# Mutating a minibinder against UPF0301 protein CGSHiEE_01530

The target is UPF0301 protein CGSHiEE_01530 from Haemophilus influenzae.

Target sequence: MMELQGKFLIAMPHLDDYFNRTVVFMCEHNEQGSMGLVINQPTDLSIAELYSKLNFMMKNDRTFGNEMVVAGGPVHTERGFILHKNTLNAFQHTYKVTEELSMTTSADVVETLGSTFAPEKYLVALGCSSWGAGQLEKEISDNAWLVVSSKDQILFDMPYEDRYVAANQLLGIHPYNFALAQVGHS

Starting binder sequence: RRPWEFPFFFYFPRRYVRDRYRETDNYTLYLNEDGETGYMIEDGEIYDVEIYSDDDDYVIFRAERRRR

A model of the two together, with the target as the first chain:
């Protein structure tokens, strides 16, 4: 089984569907299927705006940057998924994605945002991307996606519009990393 | 553990709820007359719903699965 959890999927240019020019961070990959979050499609909802809409008592202690909620994919589009660096705080429902990254779906993490109790780095998504058993592997073998290890700067820090190009640049000098298996091509 | 087996927060425009009811391809939502509580049904599971948005234009709620 491919080790896809914690990796980026980079949409190949010929994809003309929802995933055109997307980067997906893979949160879960096993024999039952896969789930990931598109990281480069911001919505018009900022994290500060999301927080201000919640009935919390401690609003004046918060500091927010320009982070936006991202559209994580076409499935469960009304559900929140928070990808974050591991923390000492226990949240009610957290999946360990890698040794350094977790995904939380419980609202308690939202209550920490903008404070010293928040994860050091986080990304809030509405919706996710999902694949059935074996489906993602087939799409990769059909050259729909390139795969590369994720990088925190791309995942959390850089502007959303830069993430697609930056993810492609992680592939080094071989823009056809899956196409290299096509030895008859050149 | 699958990501969709746990309580979630939800965010959507309030206009999507009609007569305290919303049905989607994935779940059905019912809101009580108090406007602060309700329940959701997904895949035969019942979830308790609590509204905690302070906003007239959007619904933000959490849903927590009841044990069977």
């Amino acid at each position: 089984m491919m080790e896809l959890q914690g990796k980026f999927l980079i949409a190949m240019p010929h994809l003309d569907d929802y995933f055109n020019r997307t980067v997906v961070f893979m949160c879960e990959h096993n024999e039952q299927g896969s789930m990931g979050l598109v990281i480069n499609q911001p919505t018009d909802l900022s994290i500060a705006e999301l927080y201000s809409k919640l009935n919390f008592m401690m609003k004046n202690d918060r500091t927010f940057g320009n982070e936006m909620v991202v559209a994580g994919g076409p499935v469960h589009t009304e559900r929140g998924f928070i990808l974050h660096k591991n923390t000492l705080n226990a949240f009610q429902h957290t999946y360990k994605v890698t040794e350094e990254l977790s995904m939380t779906t419980s609202a308690d993490v939202v209550e920490t945002l903008g404070s010293t109790f928040a994860p050091e780095k986080y990304l809030v998504a509405l919706g996710c991307s999902s694949w059935g058993a074996g489906q993602l592997e087939k799409e990769i073998s059909d050259n729909a996606w390139l795969v590369v290890s994720s990088k925190d700067q791309i995942l959390f820090d850089m502007p959303y519009e830069d993430r697609y190009v930056a993810a492609n640049q992680l592939l080094g000098i071989h823009p056809y990393n899956f196409a290299l298996a096509q030895v008859g091509h050149s | 553990r699958r990501p969709w087996e746990f309580p979630f927060f939800f965010y959507f425009p309030r206009r999507y709820v009609r007569d305290r009811y919303r049905e989607t391809d994935n779940y059905t939502l019912y809101l009580n007359e108090d406007g602060e509580t309700g329940y959701m049904i997904e895949d035969g599971e019942i979830y308790d719903v609590e509204i905690y948005s302070d906003d007239d234009d959007y619904v933000i709620f959490r849903a927590e699965r009841r044990r069977r």

Every structure and every change in binding described here is a computed prediction, not a measurement.

1. Would you expect Arg1Ser/Phe9His/Phe10Arg/Ile60Trp to loosen this binder's hold on the target? Yes, the predicted hold loosens. The mutations remove an N-terminal arginine, make two aromatic positions in the first strand polar and add bulk to the sixth strand. Neither design can be placed reliably on the target, so contacts cannot explain the loss. The starting design remains the incumbent, the best so far.

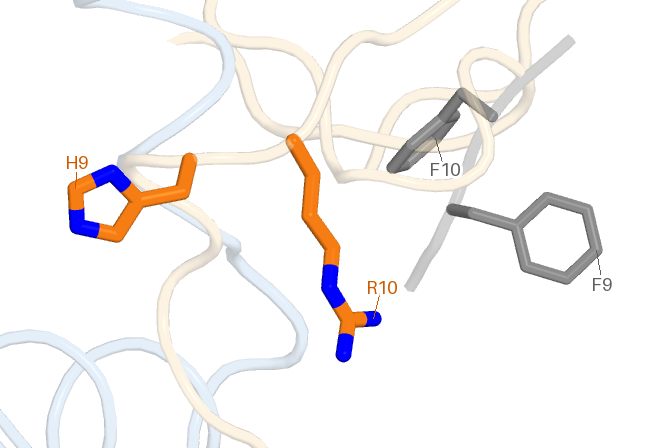
Phe9His/Phe10Arg, with the old binder overlaid on the new pose; close-ups show old side chains gray, new ones orange and target residues blue, though none is near enough here. Here and below, any dashes link polar atoms that lie close in one sampled model; the text goes by what most predictions agree on, which may be fewer bonds.

2. Up, down, or flat: binding after Asp55Met? About flat, as modelled. The loop aspartate has no trustworthy placement, whereas methionine rests against the target's helical Leu50, Lys53 and Leu54. A nonpolar side chain suits those leucines, but it brings no clear advantage, and the incumbent stays.

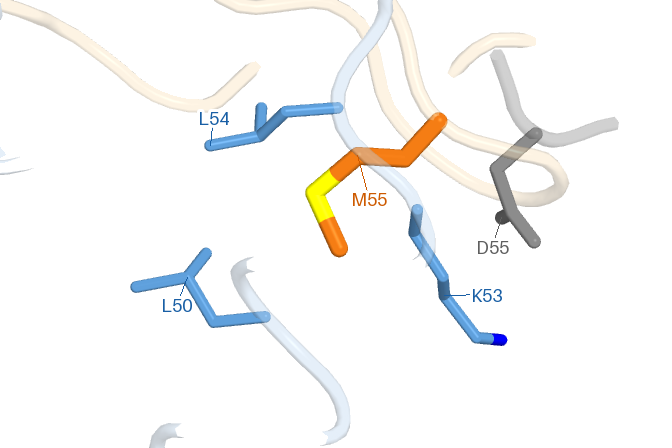
Asp55Met beside target Leu50, Lys53 and Leu54.

3. Quick sanity check on Arg2Lys/Glu42Asp/Tyr52Phe/Asp55Leu: gain, loss, or wash? A predicted loss. Three mutations are conservative, while the fourth replaces a loop charge with a hydrocarbon. The binding mode is uncertain before and after, and no single mutation can be blamed.

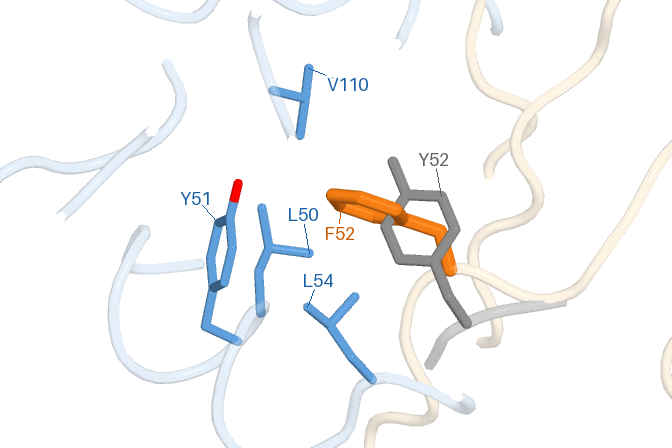
Tyr52Phe, old binder overlaid on the new pose, with target Leu50, Tyr51, Leu54 and Val110.

4. Arg1Ile/Phe8Asn: keep or toss, binding-wise? Either, since computed binding is about the same. Unlike the incumbent, this variant settles into a definite position: Ile1 grazes target Tyr95, while Asn8 meets target His93 and makes a backbone hydrogen bond to target Thr105. These loop contacts yield no evident gain, so neither mutation is retained.

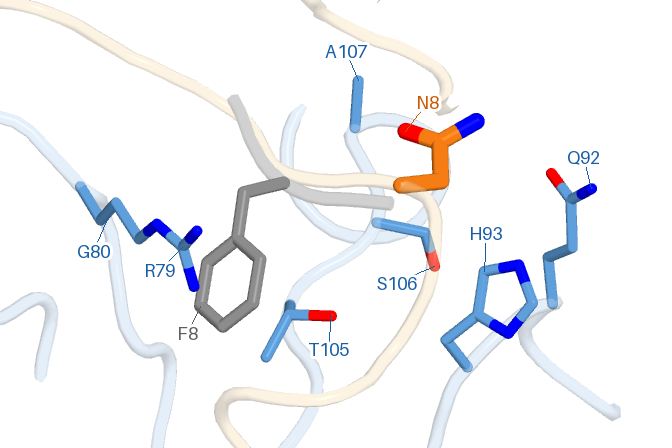
Phe8Asn with target Arg79, His93 and Thr105.

5. Does Glu42Tyr/Tyr52Ile reduce binding to the target? Yes, it is predicted to. The binder's fourth strand exchanges an acid for an aromatic ring, and its fifth exchanges a ring for a branched aliphatic side chain. Without a dependable structure of either complex, the cause stays open.

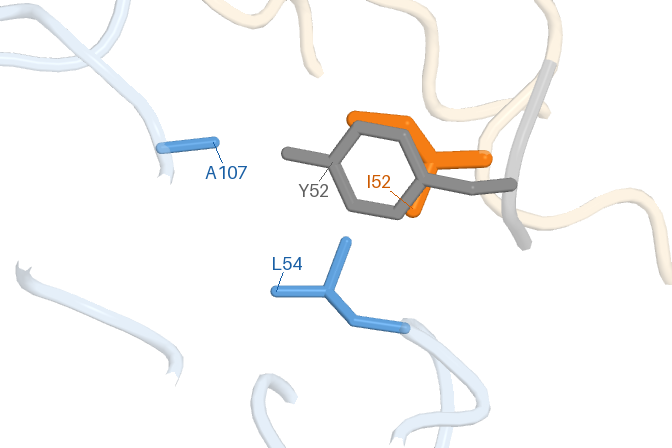
Tyr52Ile with target Leu54 and Ala107.

6. Is the Phe8Leu variant worth synthesizing if my goal is tighter binding? No, it is expected to bind worse. Leucine keeps this loop position hydrophobic but lacks the broad, flat ring. Whether that costs a contact is unclear, because neither design docks convincingly.

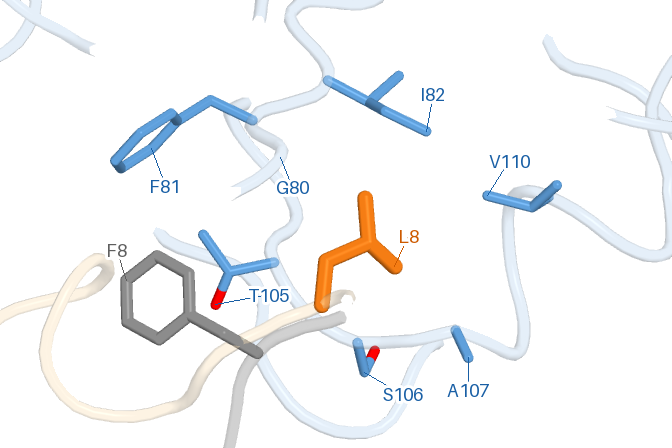
Phe8Leu with target Phe81, Ile82 and Thr105.

7. Would you expect Glu42Gln to loosen the binder's hold? No, the modelled hold is essentially unchanged. Glutamine preserves the size of this fourth-strand residue while removing its charge, which suggests that the charge matters little here. Its contacts remain uncertain, and the glutamate stays.

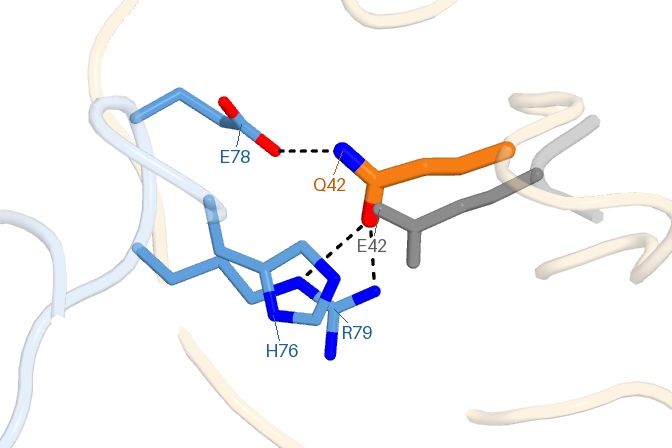
Glu42Gln, old binder overlaid on the new pose, with target His76, Glu78 and Arg79.

8. Up, down, or flat: binding after Phe9Tyr/Phe10Tyr/Phe12Ser/Arg22Lys? Down, by prediction. Three first-strand phenylalanines become more polar, while the second strand keeps its positive charge. As in round 1, lost hydrophobic character may matter, but there are no reliable contacts to confirm it.

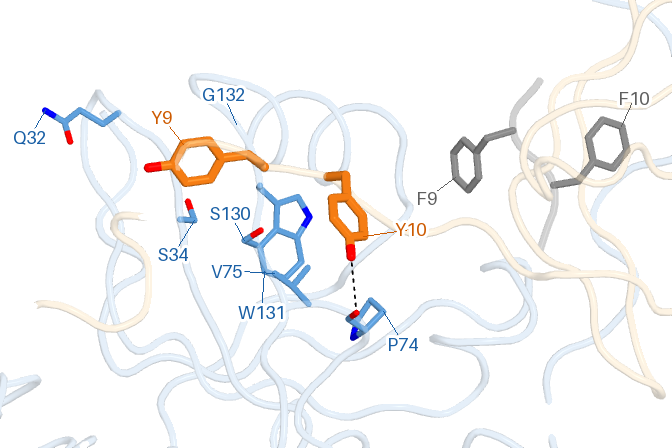
Phe9Tyr/Phe10Tyr, old binder overlaid on the new pose, with target Pro74, Val75 and Trp131.

9. Quick sanity check on Tyr27Lys: gain, loss, or wash? A computed loss. An aromatic loop residue with a hydrogen-bonding hydroxyl gives way to a flexible, positively charged one. The model favors tyrosine, though the binder's placement is too uncertain to show why.

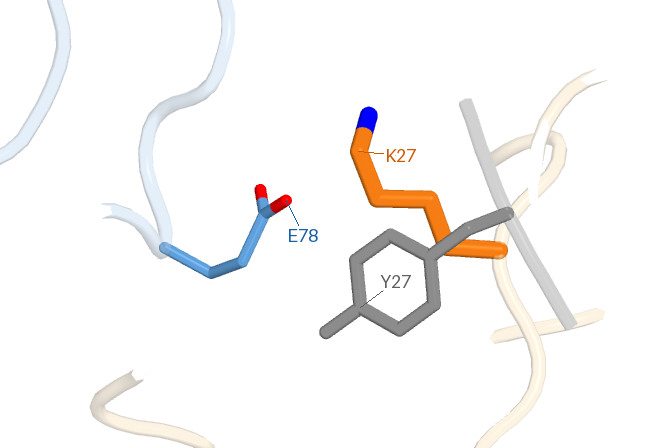
Tyr27Lys, old binder overlaid on the new pose, with target Glu78.

10. Phe10Asn: keep or toss, binding-wise? Toss; predicted binding worsens. Asparagine is smaller, more polar and generally less suited to a strand. Contacts are again unresolved, but this round isolates a cost at position 10, which also changes in the unfavorable combinations of rounds 1 and 8.

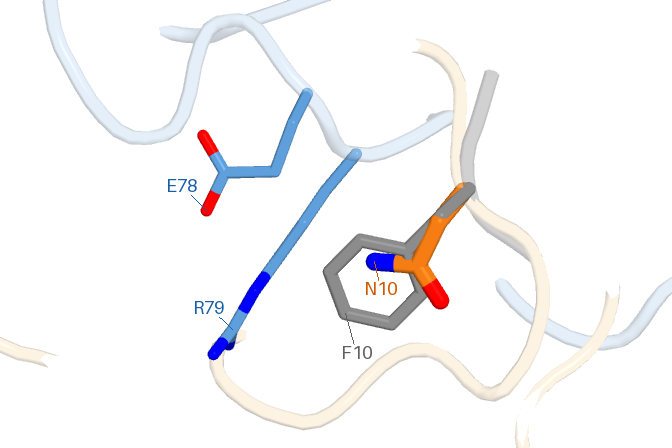
Phe10Asn with target Glu78 and Arg79.

11. Does Tyr11Ile/Tyr52Leu reduce binding to the target? No, it greatly increases predicted binding. Where the tyrosine-bearing design has no settled position, Ile11 in the first strand now nestles against target Leu45, Leu50 and Leu126, and its backbone hydrogen-bonds to that of target Glu78. Leu52, in the fifth strand, only brushes target Leu54 and Ala107. The leucine cluster plausibly prefers a compact hydrocarbon to a larger, hydroxyl-tipped ring, although the two mutations' contributions cannot be separated. Both carry forward in the new incumbent.

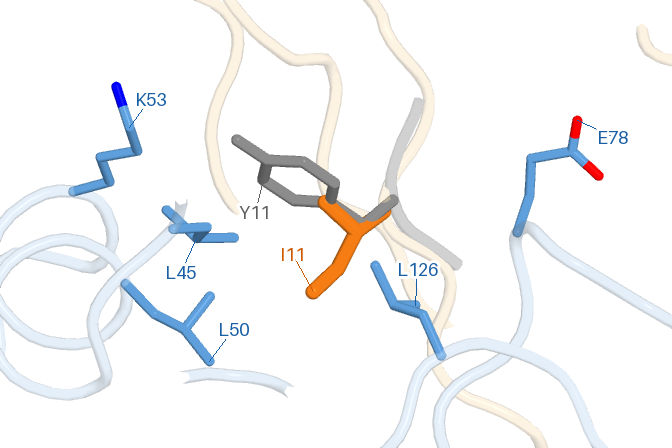
Tyr11Ile with target Leu45, Leu50, Glu78 and Leu126.

12. Is the Phe8Asp variant worth synthesizing for tighter binding? No, the prediction is that it binds worse. The loop phenylalanine lies against target Arg79, Phe81 and Thr105, whereas aspartate meets only target Ser106. Losing the ring's packing probably hurts here. Other contacts shift too: binder Tyr58 gains a hydrogen bond to target Asp44, and binder Glu5 loses its backbone hydrogen bond to target His93.

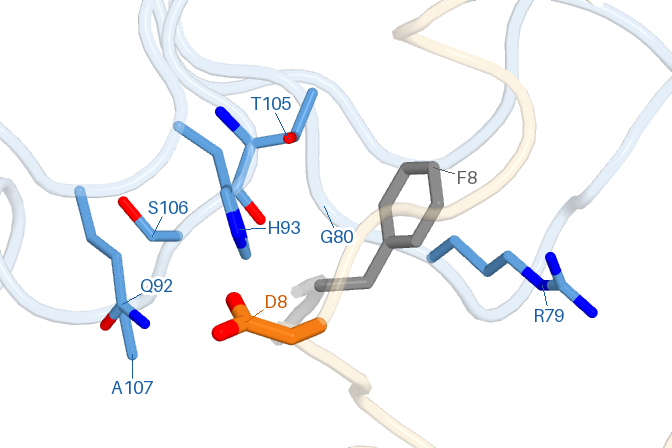
Phe8Asp with target Arg79, Thr105 and Ser106.

13. Would you expect Tyr16Lys to loosen the binder's hold? Yes, it loosens in the model. The loop tyrosine leans on target Glu78, and lysine replaces that contact with a salt bridge to the same residue. Pairing opposite charges may not repay the lost ring packing and the cost of shedding water. Tyr16 stays.

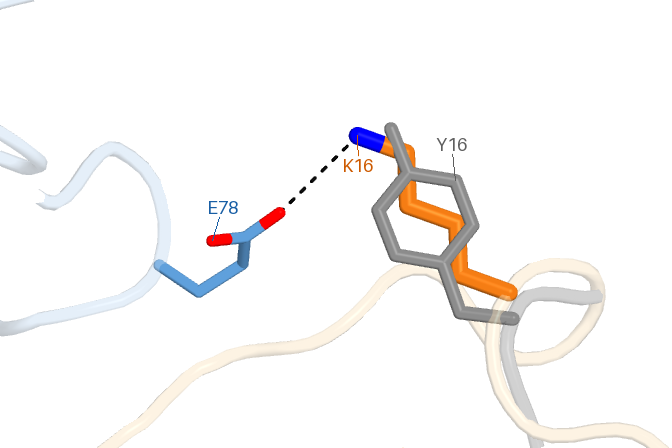
Tyr16Lys beside target Glu78.

14. Up, down, or flat: binding after Trp4Phe? Up, as computed. Phenylalanine keeps this loop position against target Met35, His76 and Cys128, but gives up tryptophan's hydrogen bond to target Glu28 and its contact with target Ser130. Meanwhile, binder Phe6 gains packing against target Arg79. The smaller ring may let this version of the loop settle better. Phe4 joins the incumbent.

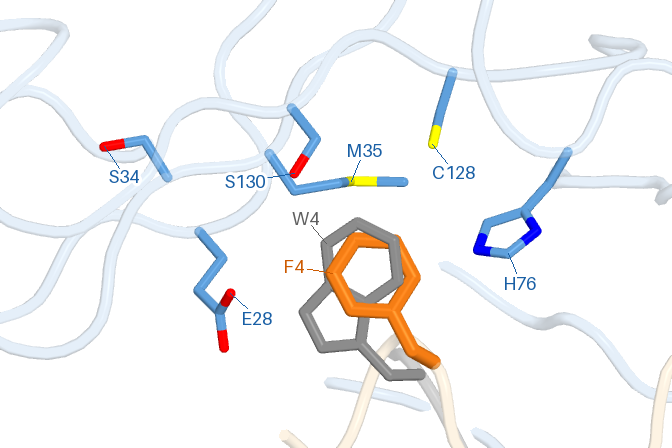
Trp4Phe with target Glu28, Met35, His76 and Cys128.

15. Quick sanity check on Glu5Pro/Phe6Asp/Phe8Asp/Phe12Val: gain, loss, or wash? A large predicted loss. Pro5 lacks the glutamate's backbone hydrogen bond to target His93. Asp6 leaves target Arg79, and Asp8 trades target Arg79, Phe81 and Thr105 for His93 and Ser106. Val12 still touches target Glu78, but binder Pro3 and Pro7 lose contacts. Stripping two rings from the loop while constraining its backbone likely disrupts its fit, though individual effects are not separated.

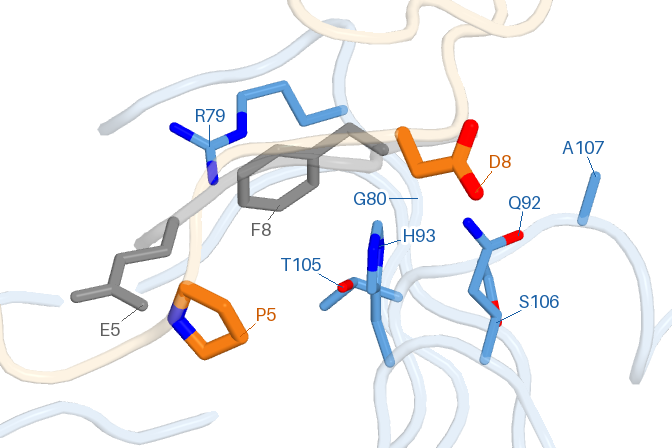
Phe8Asp/Glu5Pro with target Arg79, His93, Thr105 and Ser106.

16. Phe12Val: keep or toss, binding-wise? Either; modelled binding hardly moves. Both side chains rest against target Glu78 from the first strand, so the ring appears dispensable. That points to the loop mutations as the likelier trouble in round 15. The incumbent keeps Phe12.

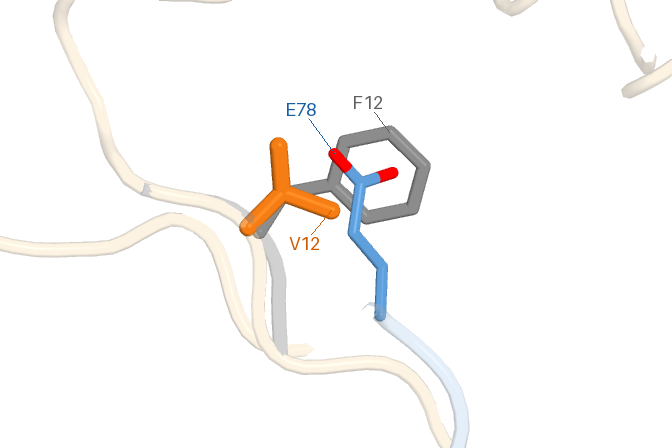
Phe12Val beside target Glu78.

17. Does Phe8Asp reduce binding now that the incumbent carries Phe4? Yes, predicted binding falls sharply. Aspartate forms a backbone-to-backbone hydrogen bond with target Thr105, touches target Ser106 and hydrogen-bonds to the backbone of target Ala107. Binder Pro7 takes over the ring's former target partners, Arg79, Phe81 and Thr105, but abandons Gln92 and His93. Binder Glu5 also loses its bond to target His93. The new polar contacts apparently cannot pay for this rearrangement.

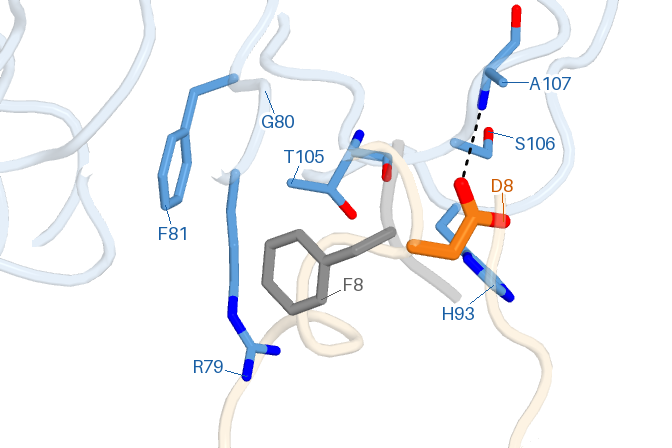
Phe8Asp with target Phe81, Thr105, Ser106 and Ala107.

18. Is the Phe4Trp/Phe8Asp/Phe12Val/Arg62Thr variant worth synthesizing if my goal is tighter binding? Yes, likely so: predicted binding improves, and it becomes the incumbent. Trp4 keeps the phenylalanine's contacts with target Met35 and Cys128, trades His76 for Tyr95 and Met103, and hydrogen-bonds to Glu28. In place of ring packing, Asp8 hydrogen-bonds to target His93 and Thr105. Binder Trp4 and Phe6 make backbone hydrogen bonds to target Arg79, and binder Arg2 gains a salt bridge with target Glu28. Val12 stays on target Glu78, while Thr62, in the sixth strand, loses arginine's salt bridge to target Glu111 and only skims Ala107. A reseated loop may now accommodate aspartate, but Trp4 alone cannot explain this, since round 12 also pairs it with Asp8. The credit belongs to the combination.

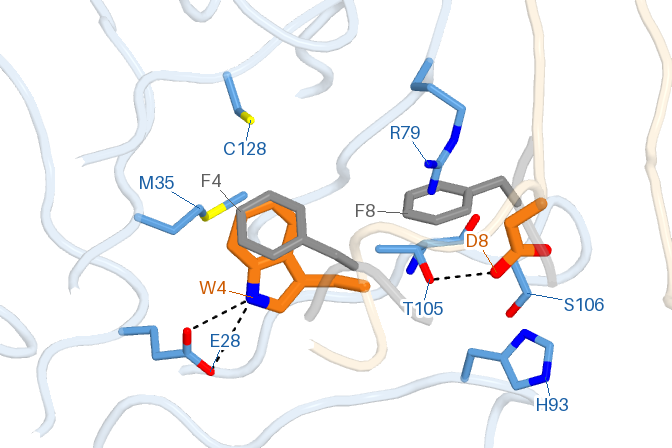
Phe4Trp/Phe8Asp with target Glu28, Met35, Arg79, His93 and Thr105.

The best design overall comes from round 18. It differs from the start by Phe8Asp/Tyr11Ile/Phe12Val/Tyr52Leu/Arg62Thr and is predicted to bind far better, through a confidently modelled interface.

Final binder sequence: RRPWEFPDFFIVPRRYVRDRYRETDNYTLYLNEDGETGYMIEDGEIYDVEILSDDDDYVIFTAERRRR

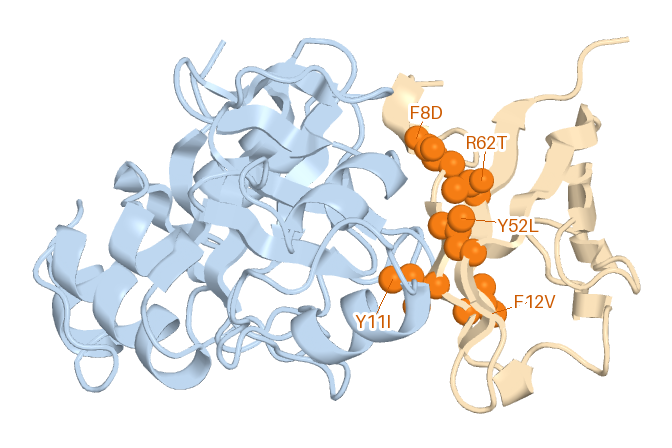
The final complex, with the target pale blue, the binder pale orange and side chains that differ from the start as orange spheres.

What does this target want from a binder? The predictions favor a hydrophobic first strand whose backbone pairs with target Gly80 and Glu78. Along it, Phe9 covers target Ile82, Ala107 and Val110, Phe10 lies against target Glu78 and Arg79, and Ile11 meets target Leu50 and Leu126. Aliphatic residues at binder positions 11 and 52 are jointly favored over tyrosines, while position 12 accepts phenylalanine or valine. Around this core, binder Arg22 and Tyr27 offer polar partners to target Glu78, and binder Asp55 and Asp57 pair with target Lys53.

In the binder's N-terminal loop, the favored designs have an aromatic residue at position 4, against target Met35 and Cys128. Position 8 depends on context: aspartate features in a gain only alongside Trp4, Val12 and Thr62, where it hydrogen-bonds to target His93 and Thr105. The predictions argue against introducing that aspartate alone, combining a loop proline with the loss of both Phe6 and Phe8, making position 10 polar, or replacing Tyr16 or Tyr27 with lysine.